User: The target is an antibiotic biosynthesis monooxygenase from Spirochaetales, possibly just one domain, and the binder is a nanobody.

Target: MIVRVIRVHVKPEYIEQFETATRANHEGSLSEEGVLRFDVLRNPEGRGEYLLYEVYANHAATETHKQTSHYAVWKETVAEMMARPRESESYEVVAPTGRAAWKVSEA

Starting nanobody: EVQLVESGGGLVQPGRSLTLSCAASGFTVSDAILGWYRQAPGKQRELVAAIVFGIIYYADSVKGRFTISRDNAKNSIYLQMNSLRPEDTALYYCAAFDLSARKEYWGQGTQVTVSS

Backbone model:
């Protein structure tokens, strides 16, 4: 399993549009077999500050995600909304080790 | 069964216009993320235009020339292509992501050829 943590900084005038576009990408990402979870988190104390918490089955699933139409639409739509470049970090799982603990079982 | 059926492609001279249509069945276009893509021979498929609810996107190469629209009553998506150039020559695809079903659908493609 691969975990990606992406820090997103959104221009204040685009907050509503960013959340709209990113909810759509969240739903699309959950349709992918290789995506176990795709969380969109907002910092309640930092306006326009978000964290994307993405869990993939493997590295190949991360590449498949980038080839989807919902990702392509999201990437291009939000590009002008960024206050600064997104910061991405990748992690491997130490715990929990079971895939069932990571998979969203109900929407 | 879900289908996206493109039409309206053809051979046209530079500077002319075409309207591509995409008829959807089996899902409601108002509930979907909608896009037009194109692929020229030997090139990667690229997003040309998209509707994400209240957000409309155009690739830089087509801004001011192409217009995407949606007709909810006809359950259809359109791409108005004006001032066509030879570099617009490609196979054009309609695509939709149905949010309620969490499913991505693609049309078969319609060829647009811009040549003298």
């Amino acid at each position: 399993m691969i975990v990606r943590v992406i820090r997103v900084h959104v221009k204040p005038e685009y907050i509503e549009q960013f959340e709209t576009a990113t909810r759509a990408n969240h739903e699309g990402s959950l349709s992918e077999e290789g995506v176990l979870r795709f969380d969109v988190l907002r910092n309640p104390e930092g306006r326009g500050e978000y964290l994307l918490y993405e869990v993939y089955a493997n590295h190949a699933a991360t590449e498949t995600h980038k080839q989807t139409s919902h990702y392509a639409v999201w990437k291009e739509t939000v590009a002008e909304m960024m206050a600064r470049p997104r910061e991405s970090e990748s992690y491997e799982v130490v715990a929990p080790t079971g895939r069932a603990a990571w998979k969203v079982s109900e929407a | 069964e879900v289908q996206l059926v493109e039409s309206g492609g053809g051979l046209v001279q530079p500077g002319r216009s075409l309207t591509l249509s995409c008829a959807a069945s089996g899902f409601t276009v108002s509930d979907a993320i909608l896009g037009w893509y194109r692929q020229a021979p030997g090139k990667q498929r690229e997003l040309v235009a998209a509707i994400v609810f209240g957000i409309i996107y155009y690739a830089d190469s087509v801004k001011g020339r192409f217009t995407i629209s949606r007709d909810n009553a006809k359950n259809s998506i359109y791409l108005q292509m004006n001032s066509l150039r030879p570099e617009d020559t490609a196979l054009y695809y309609c695509a939709a992501f149905d949010l309620s079903a969490r499913k991505e659908y693609w049309g078969q493609g319609t060829q647009v050829t811009v040549s003298s």

Where is the site?

Reply: On a mostly helical surface. Numbering each chain sequentially, the binder's CDR1 and CDR2 loops cover target Gln17, Thr20, Ala24, Val73, Glu76 and Thr77, while CDR3 reaches target Glu27, Gly28, Leu30, Ser31 and Ser69. Framework residues also contribute. Every structure and binding verdict here comes from computation, not experiment.

User: The starting design is our first reference, and all swaps are in the binder. Would the Tyr57Asn/Glu104Gly variant outcompete it?

Reply: No, it is predicted to lose heavily. In the reference, binder Tyr57 hydrogen-bonds to target Glu76, and binder Glu104 to target Ser69. The variant has no reliable placement. Shortening both side chains probably removes those bonds, but neither swap can be blamed alone.

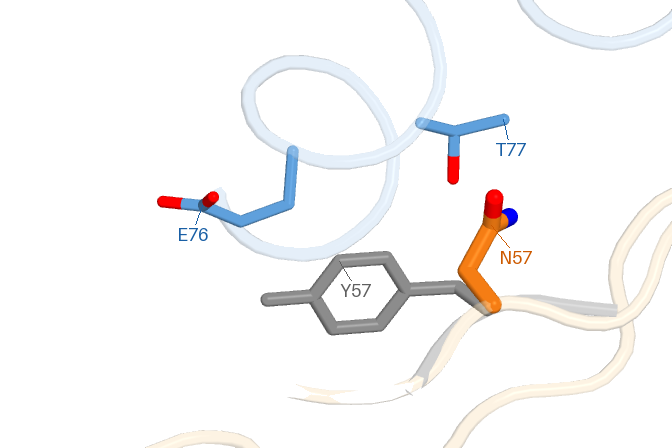
Tyr57Asn overlaid on the reference pose, with the old side chain gray, the new one orange, and target Glu76 and Thr77 blue. These views use one predicted model apiece and draw its polar contacts as dashes; the text follows the consensus of the predictions, so the two can differ.

User: What is the net effect of Asp31Asn/Ala101Gly?

Reply: A net gain in predicted binding, so this variant becomes the reference. Neither position holds a steady target contact before or after, which leaves the gain unexplained by contacts. Chemically, CDR1 loses a negative charge and CDR3 gains backbone freedom.

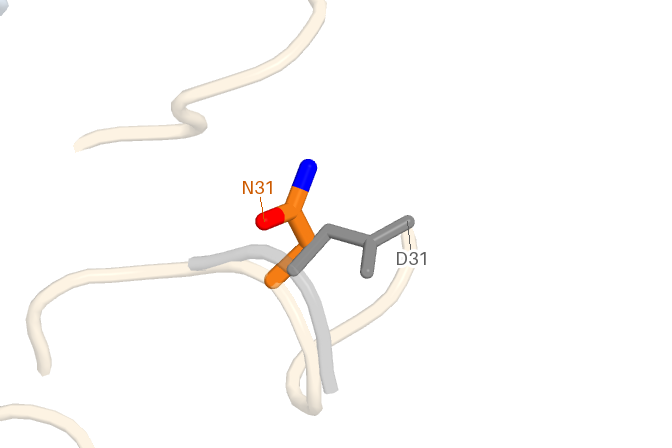
Asp31Asn, with no target residue near enough to draw.

User: Is binding lower or higher after Leu34Thr/Arg102Ser?

Reply: Much lower, as modelled, with no dependable binding pose. Binder Arg102 in CDR3 forms a salt bridge with target Glu27, which serine cannot reproduce. Binder Leu34 has no steady target contact, though a polar replacement might disturb the nanobody's core. Either swap could be responsible.

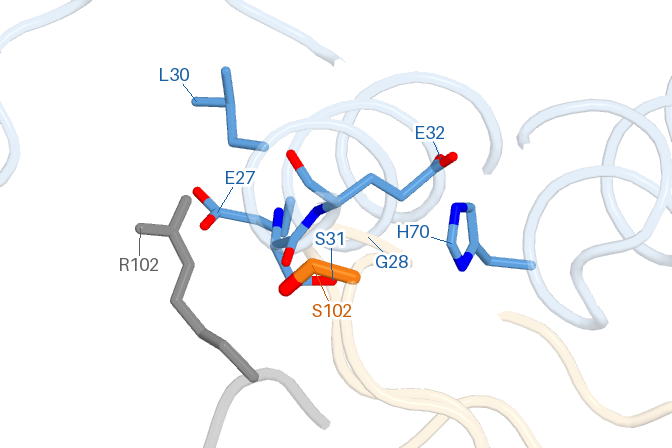
Arg102Ser overlaid on the reference pose, near target Glu27, Leu30 and Ser31.

User: Compared with the reference, does the Glu104Leu variant have improved binding?

Reply: No, predicted binding declines sharply. Binder Glu104 in CDR3 hydrogen-bonds to both the backbone and side chain of target Ser69. Leucine has no polar tip to accept such bonds, which may be why the variant finds no convincing position.

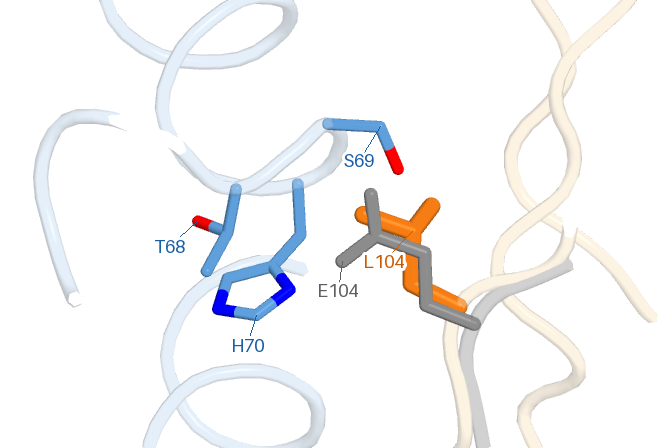
Glu104Leu overlaid on the reference pose, beside target Thr68, Ser69 and His70.

User: Does Phe97Tyr/Glu104Leu improve binding, or is it a liability?

Reply: It's a large predicted liability, and its placement is uncertain. Binder Phe97 lies against target Glu27, Gly28 and Ser31, and tyrosine adds a hydroxyl to that ring. Since Glu104Leu is already damaging alone, this shows only that tyrosine doesn't rescue it.

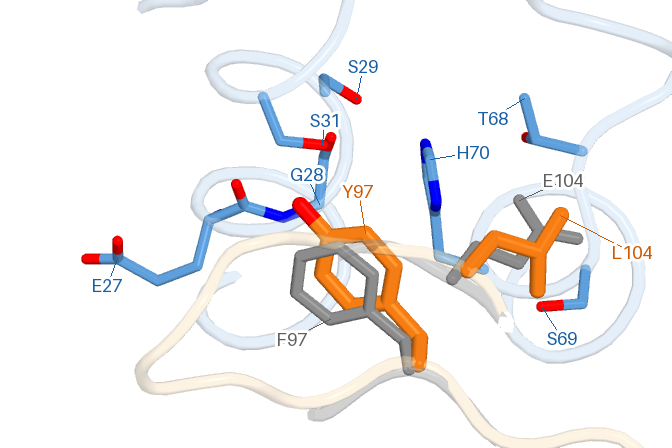
Phe97Tyr/Glu104Leu overlaid on the reference pose, near target Glu27, Gly28, Ser31 and Ser69.

User: What's the verdict on Arg102Phe?

Reply: Unfavourable, with far weaker binding expected and no settled pose. Phenylalanine keeps bulk but cannot pair with the negative charge of target Glu27. Because this swap comes alone, it suggests that size is no substitute for arginine's charge and flexible reach.

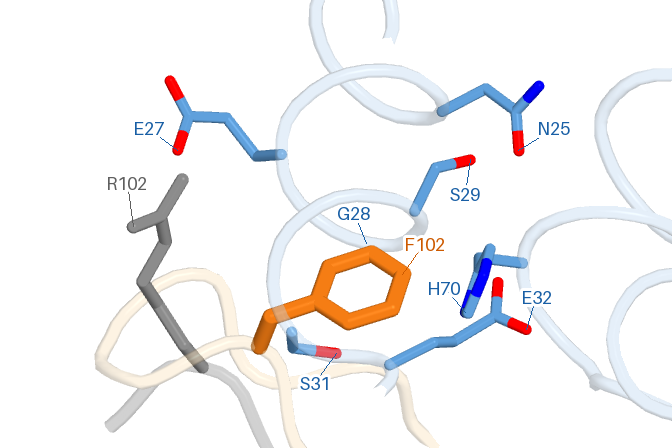
Arg102Phe overlaid on the reference pose, near target Glu27, Ser31 and Glu32.

User: Would the Ile55Thr/Ala95Val variant outcompete the reference?

Reply: No, it is expected to lose by a wide margin. Binder Ile55 in CDR2 nestles against target Gln17, Thr20, Ala21 and Thr77, whereas binder Ala95 has no steady target contact. The variant cannot be placed reliably. Smaller, more polar threonine may cover that patch poorly, or valine may crowd the base of CDR3.

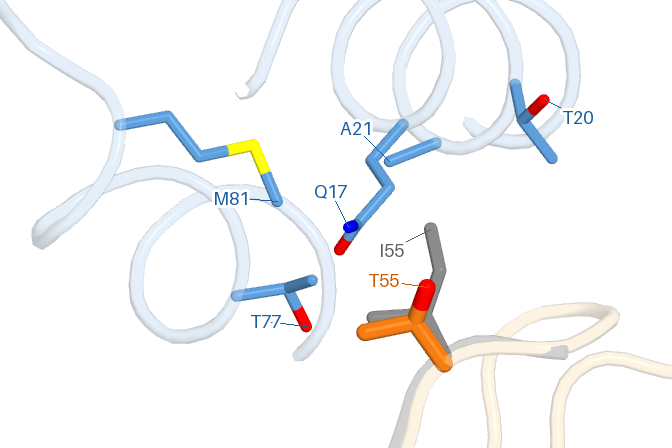
Ile55Thr overlaid on the reference pose, among target Gln17, Thr20, Ala21 and Thr77.

User: What is the net effect of Ile33Trp?

Reply: A large net loss in computed binding. Binder Ile33 in CDR1 rests on target Ala24 and Val73, a small hydrophobic patch. With tryptophan, no trustworthy pose emerges, plausibly because its double ring is too large for the space.

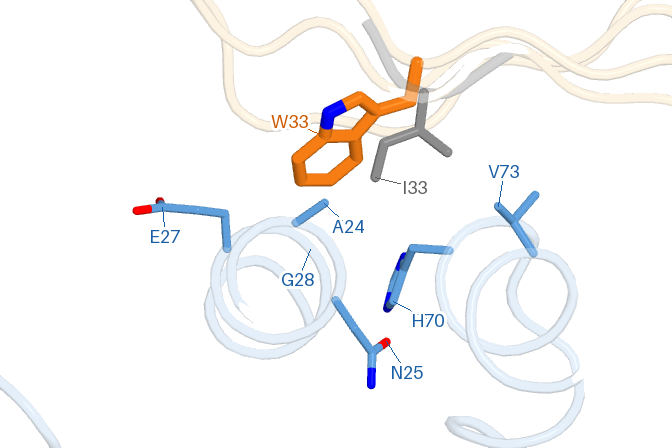
Ile33Trp near target Ala24, His70 and Val73.

User: Is binding lower or higher after Glu104Asp?

Reply: Lower, by prediction. Aspartate still hydrogen-bonds to target Ser69 and adds a bond to target His70, but loses glutamate's backbone bond and close fit against Ser69. Keeping the carboxylate seems to preserve a defined pose, while the shorter side chain apparently can't reach the backbone.

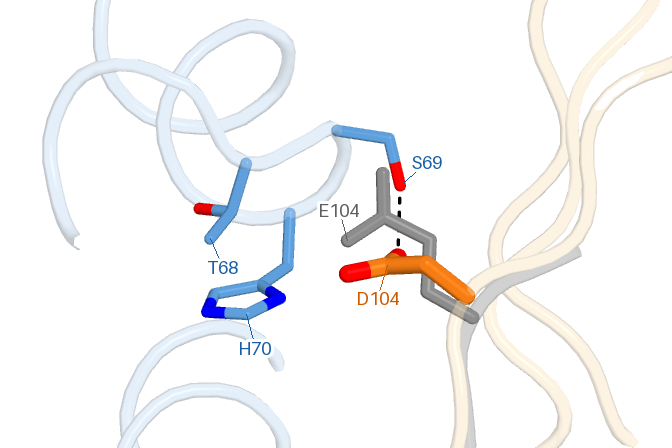
Glu104Asp beside target Thr68, Ser69 and His70.

User: Does the Arg102Thr variant bind better than the reference?

Reply: No, modelled binding declines steeply, and the complex is no longer well defined. Threonine is polar but short and uncharged, so it cannot form arginine's salt bridge with target Glu27. Polarity alone appears insufficient here.

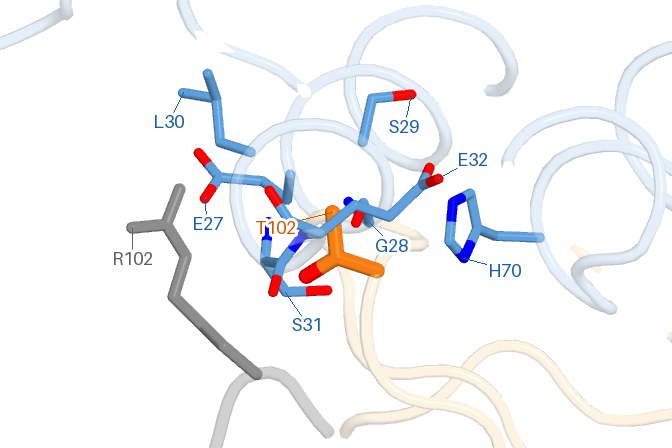
Arg102Thr overlaid on the reference pose, near target Glu27, Leu30 and Ser31.

User: Does Tyr57Asn/Ala96Val improve binding, or is it a liability?

Reply: It's a severe liability in the predictions, leaving no credible pose. The ring of binder Tyr57 leans on target Glu76, and asparagine offers much less surface. Binder Ala96 has no steady target contact, but valine could reshape CDR3, so the cause remains open.

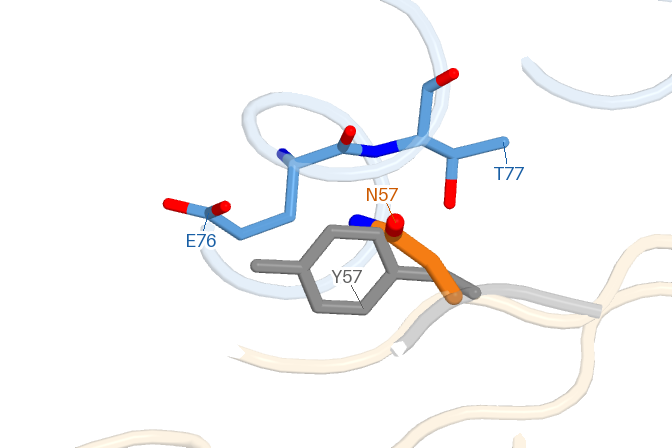
Tyr57Asn beside target Glu76 and Thr77.

User: What's the verdict on Asn31Asp?

Reply: Unfavourable, with weaker predicted binding. This restores the starting aspartate while keeping binder Gly101, so it isolates a benefit of Asn31 in this background. Neither residue at position 31 steadily touches the target. Elsewhere, binder Ile55 loses target Thr20 and Ala21, while binder Leu99 gains target Ala24, suggesting an indirect shift in how the loops sit.

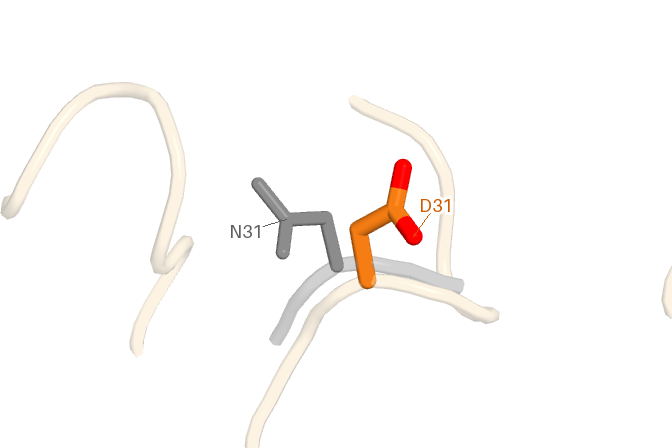
Asn31Asp, with no target residue near enough to draw.

User: Would the Tyr57Arg variant outcompete the reference?

Reply: No, the prediction is that it would lose. Arginine keeps contact with target Glu76, reaches target Thr77 and hydrogen-bonds to its backbone, but forms no salt bridge. Target Ala21 also trades binder Ile55 for binder Val52. These contacts don't clearly explain the loss, though a flat ring may suit this surface better than a flexible chain.

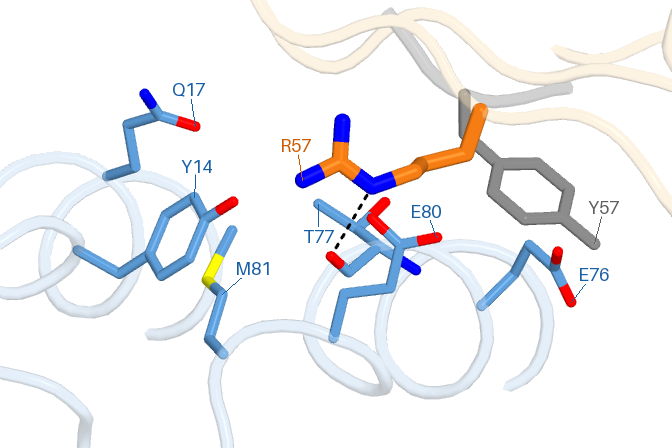
Tyr57Arg near target Glu76, Thr77 and Glu80.

User: What is the net effect of Tyr57Asn/Phe97Leu?

Reply: A large net loss in expected binding, with no reliable arrangement of the partners. The binder gives up the aromatic ring against target Glu76 and the one over target Glu27, Gly28 and Ser31. Every variant carrying Tyr57Asn so far fares badly, but each has another swap, so its own cost is unknown.

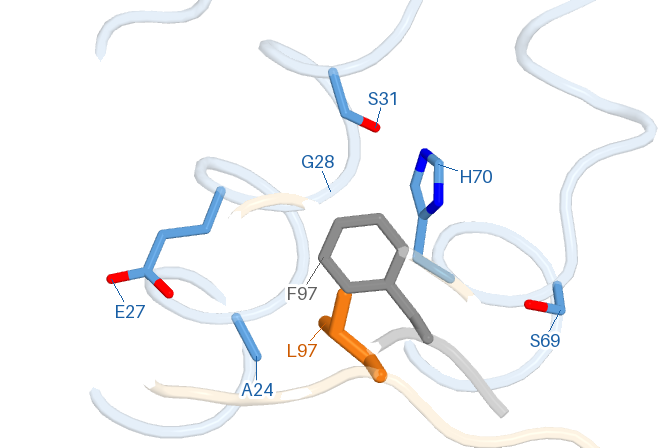
Phe97Leu near target Glu27, Gly28 and Ser31.

User: Is binding lower or higher after Leu99Phe?

Reply: Much higher, as predicted, and this variant becomes the reference. Binder Leu99 in CDR3 touches target Glu27, while phenylalanine spans both Glu27 and Ala24. Target His70 also gains contact with binder Ile33 and hydrogen bonds, through its backbone and side chain, with binder Glu104. The broader ring plausibly fills spare room along the helix and helps seat the surrounding interface.

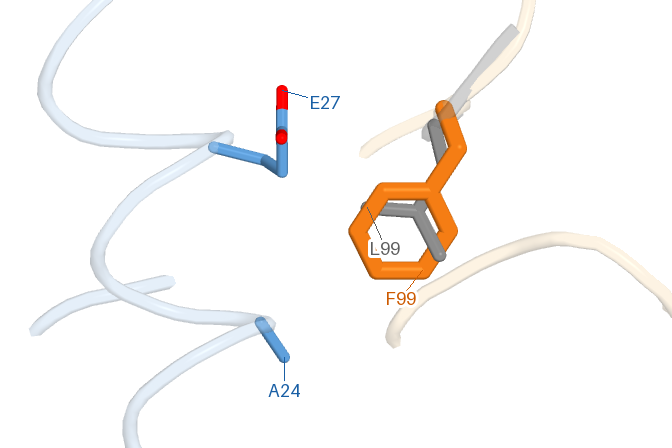
Leu99Phe beside target Ala24 and Glu27.

User: Compared with this reference, does the Ile33Leu variant have improved binding?

Reply: No, computed binding declines greatly. Leucine keeps target His70 and Val73 but loses Ala24, and binder Glu104 loses its bond to the backbone of target His70. The two side chains are isomers, so shape is the likely cause: isoleucine branches closer to the backbone and seems to bridge this patch better.

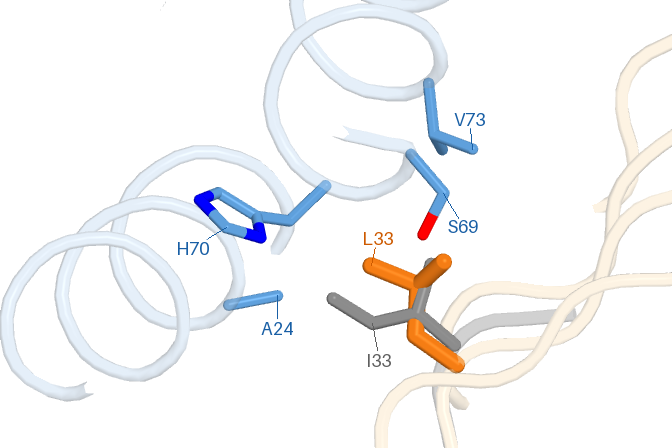
Ile33Leu near target Ala24, His70 and Val73.

User: Does Glu104His improve binding, or is it a liability?

Reply: It's a major predicted liability. Binder Glu104 now sits against target Thr68 and Ser69 and hydrogen-bonds to the backbones and side chains of target Ser69 and His70. Histidine yields no dependable pose, probably because its ring lacks the charge and geometry of a carboxylate.

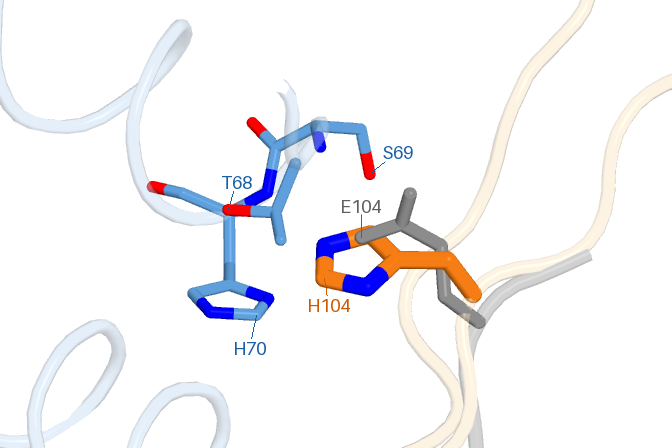
Glu104His overlaid on the reference pose, beside target Thr68, Ser69 and His70.

User: Which design is best overall?

Reply: The one carrying Asp31Asn/Leu99Phe/Ala101Gly. It is predicted to bind far better than the start, and its interface is modelled with confidence.

Final nanobody: EVQLVESGGGLVQPGRSLTLSCAASGFTVSNAILGWYRQAPGKQRELVAAIVFGIIYYADSVKGRFTISRDNAKNSIYLQMNSLRPEDTALYYCAAFDFSGRKEYWGQGTQVTVSS

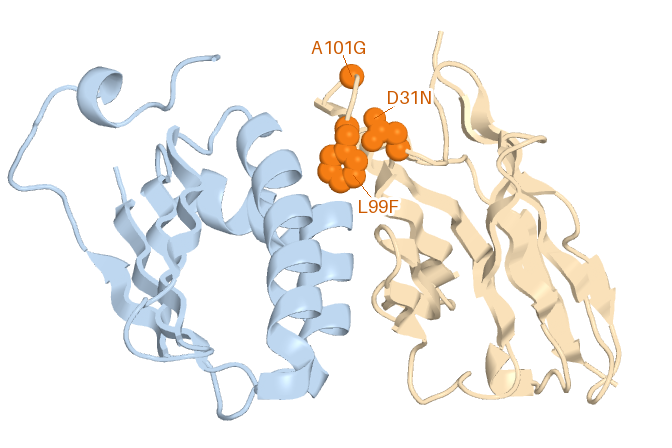
The final complex, with the target pale blue, the binder pale orange and the side chains changed by Asp31Asn/Leu99Phe/Ala101Gly as orange spheres.

User: What does this target want from a binder?

Reply: The predictions favor a polar anchor beside closely fitted hydrophobic side chains. The anchor is binder Glu104, bonded to target Ser69 and His70. Aspartate falls short there, and leucine and histidine do far worse. Binder position 33 favors isoleucine across target Ala24, His70 and Val73, over either leucine or tryptophan, and binder position 99 favors phenylalanine against target Ala24 and Glu27.

Around these, the predictions support keeping binder Tyr57 on target Glu76. Binder Phe97 over target Gly28 and binder Ile55 near target Thr20 also look worth keeping, although they change only in paired swaps. Binder framework residues Tyr37, Arg45, Leu47 and Trp106 touch the target too, but remain untested.

Short or aromatic neutral replacements for binder Arg102 are best avoided, though its salt bridge with target Glu27 is not among the final design's steady contacts. Away from direct contact, binder position 31 favors asparagine over aspartate, while binder Gly101 is carried along without a demonstrated benefit of its own.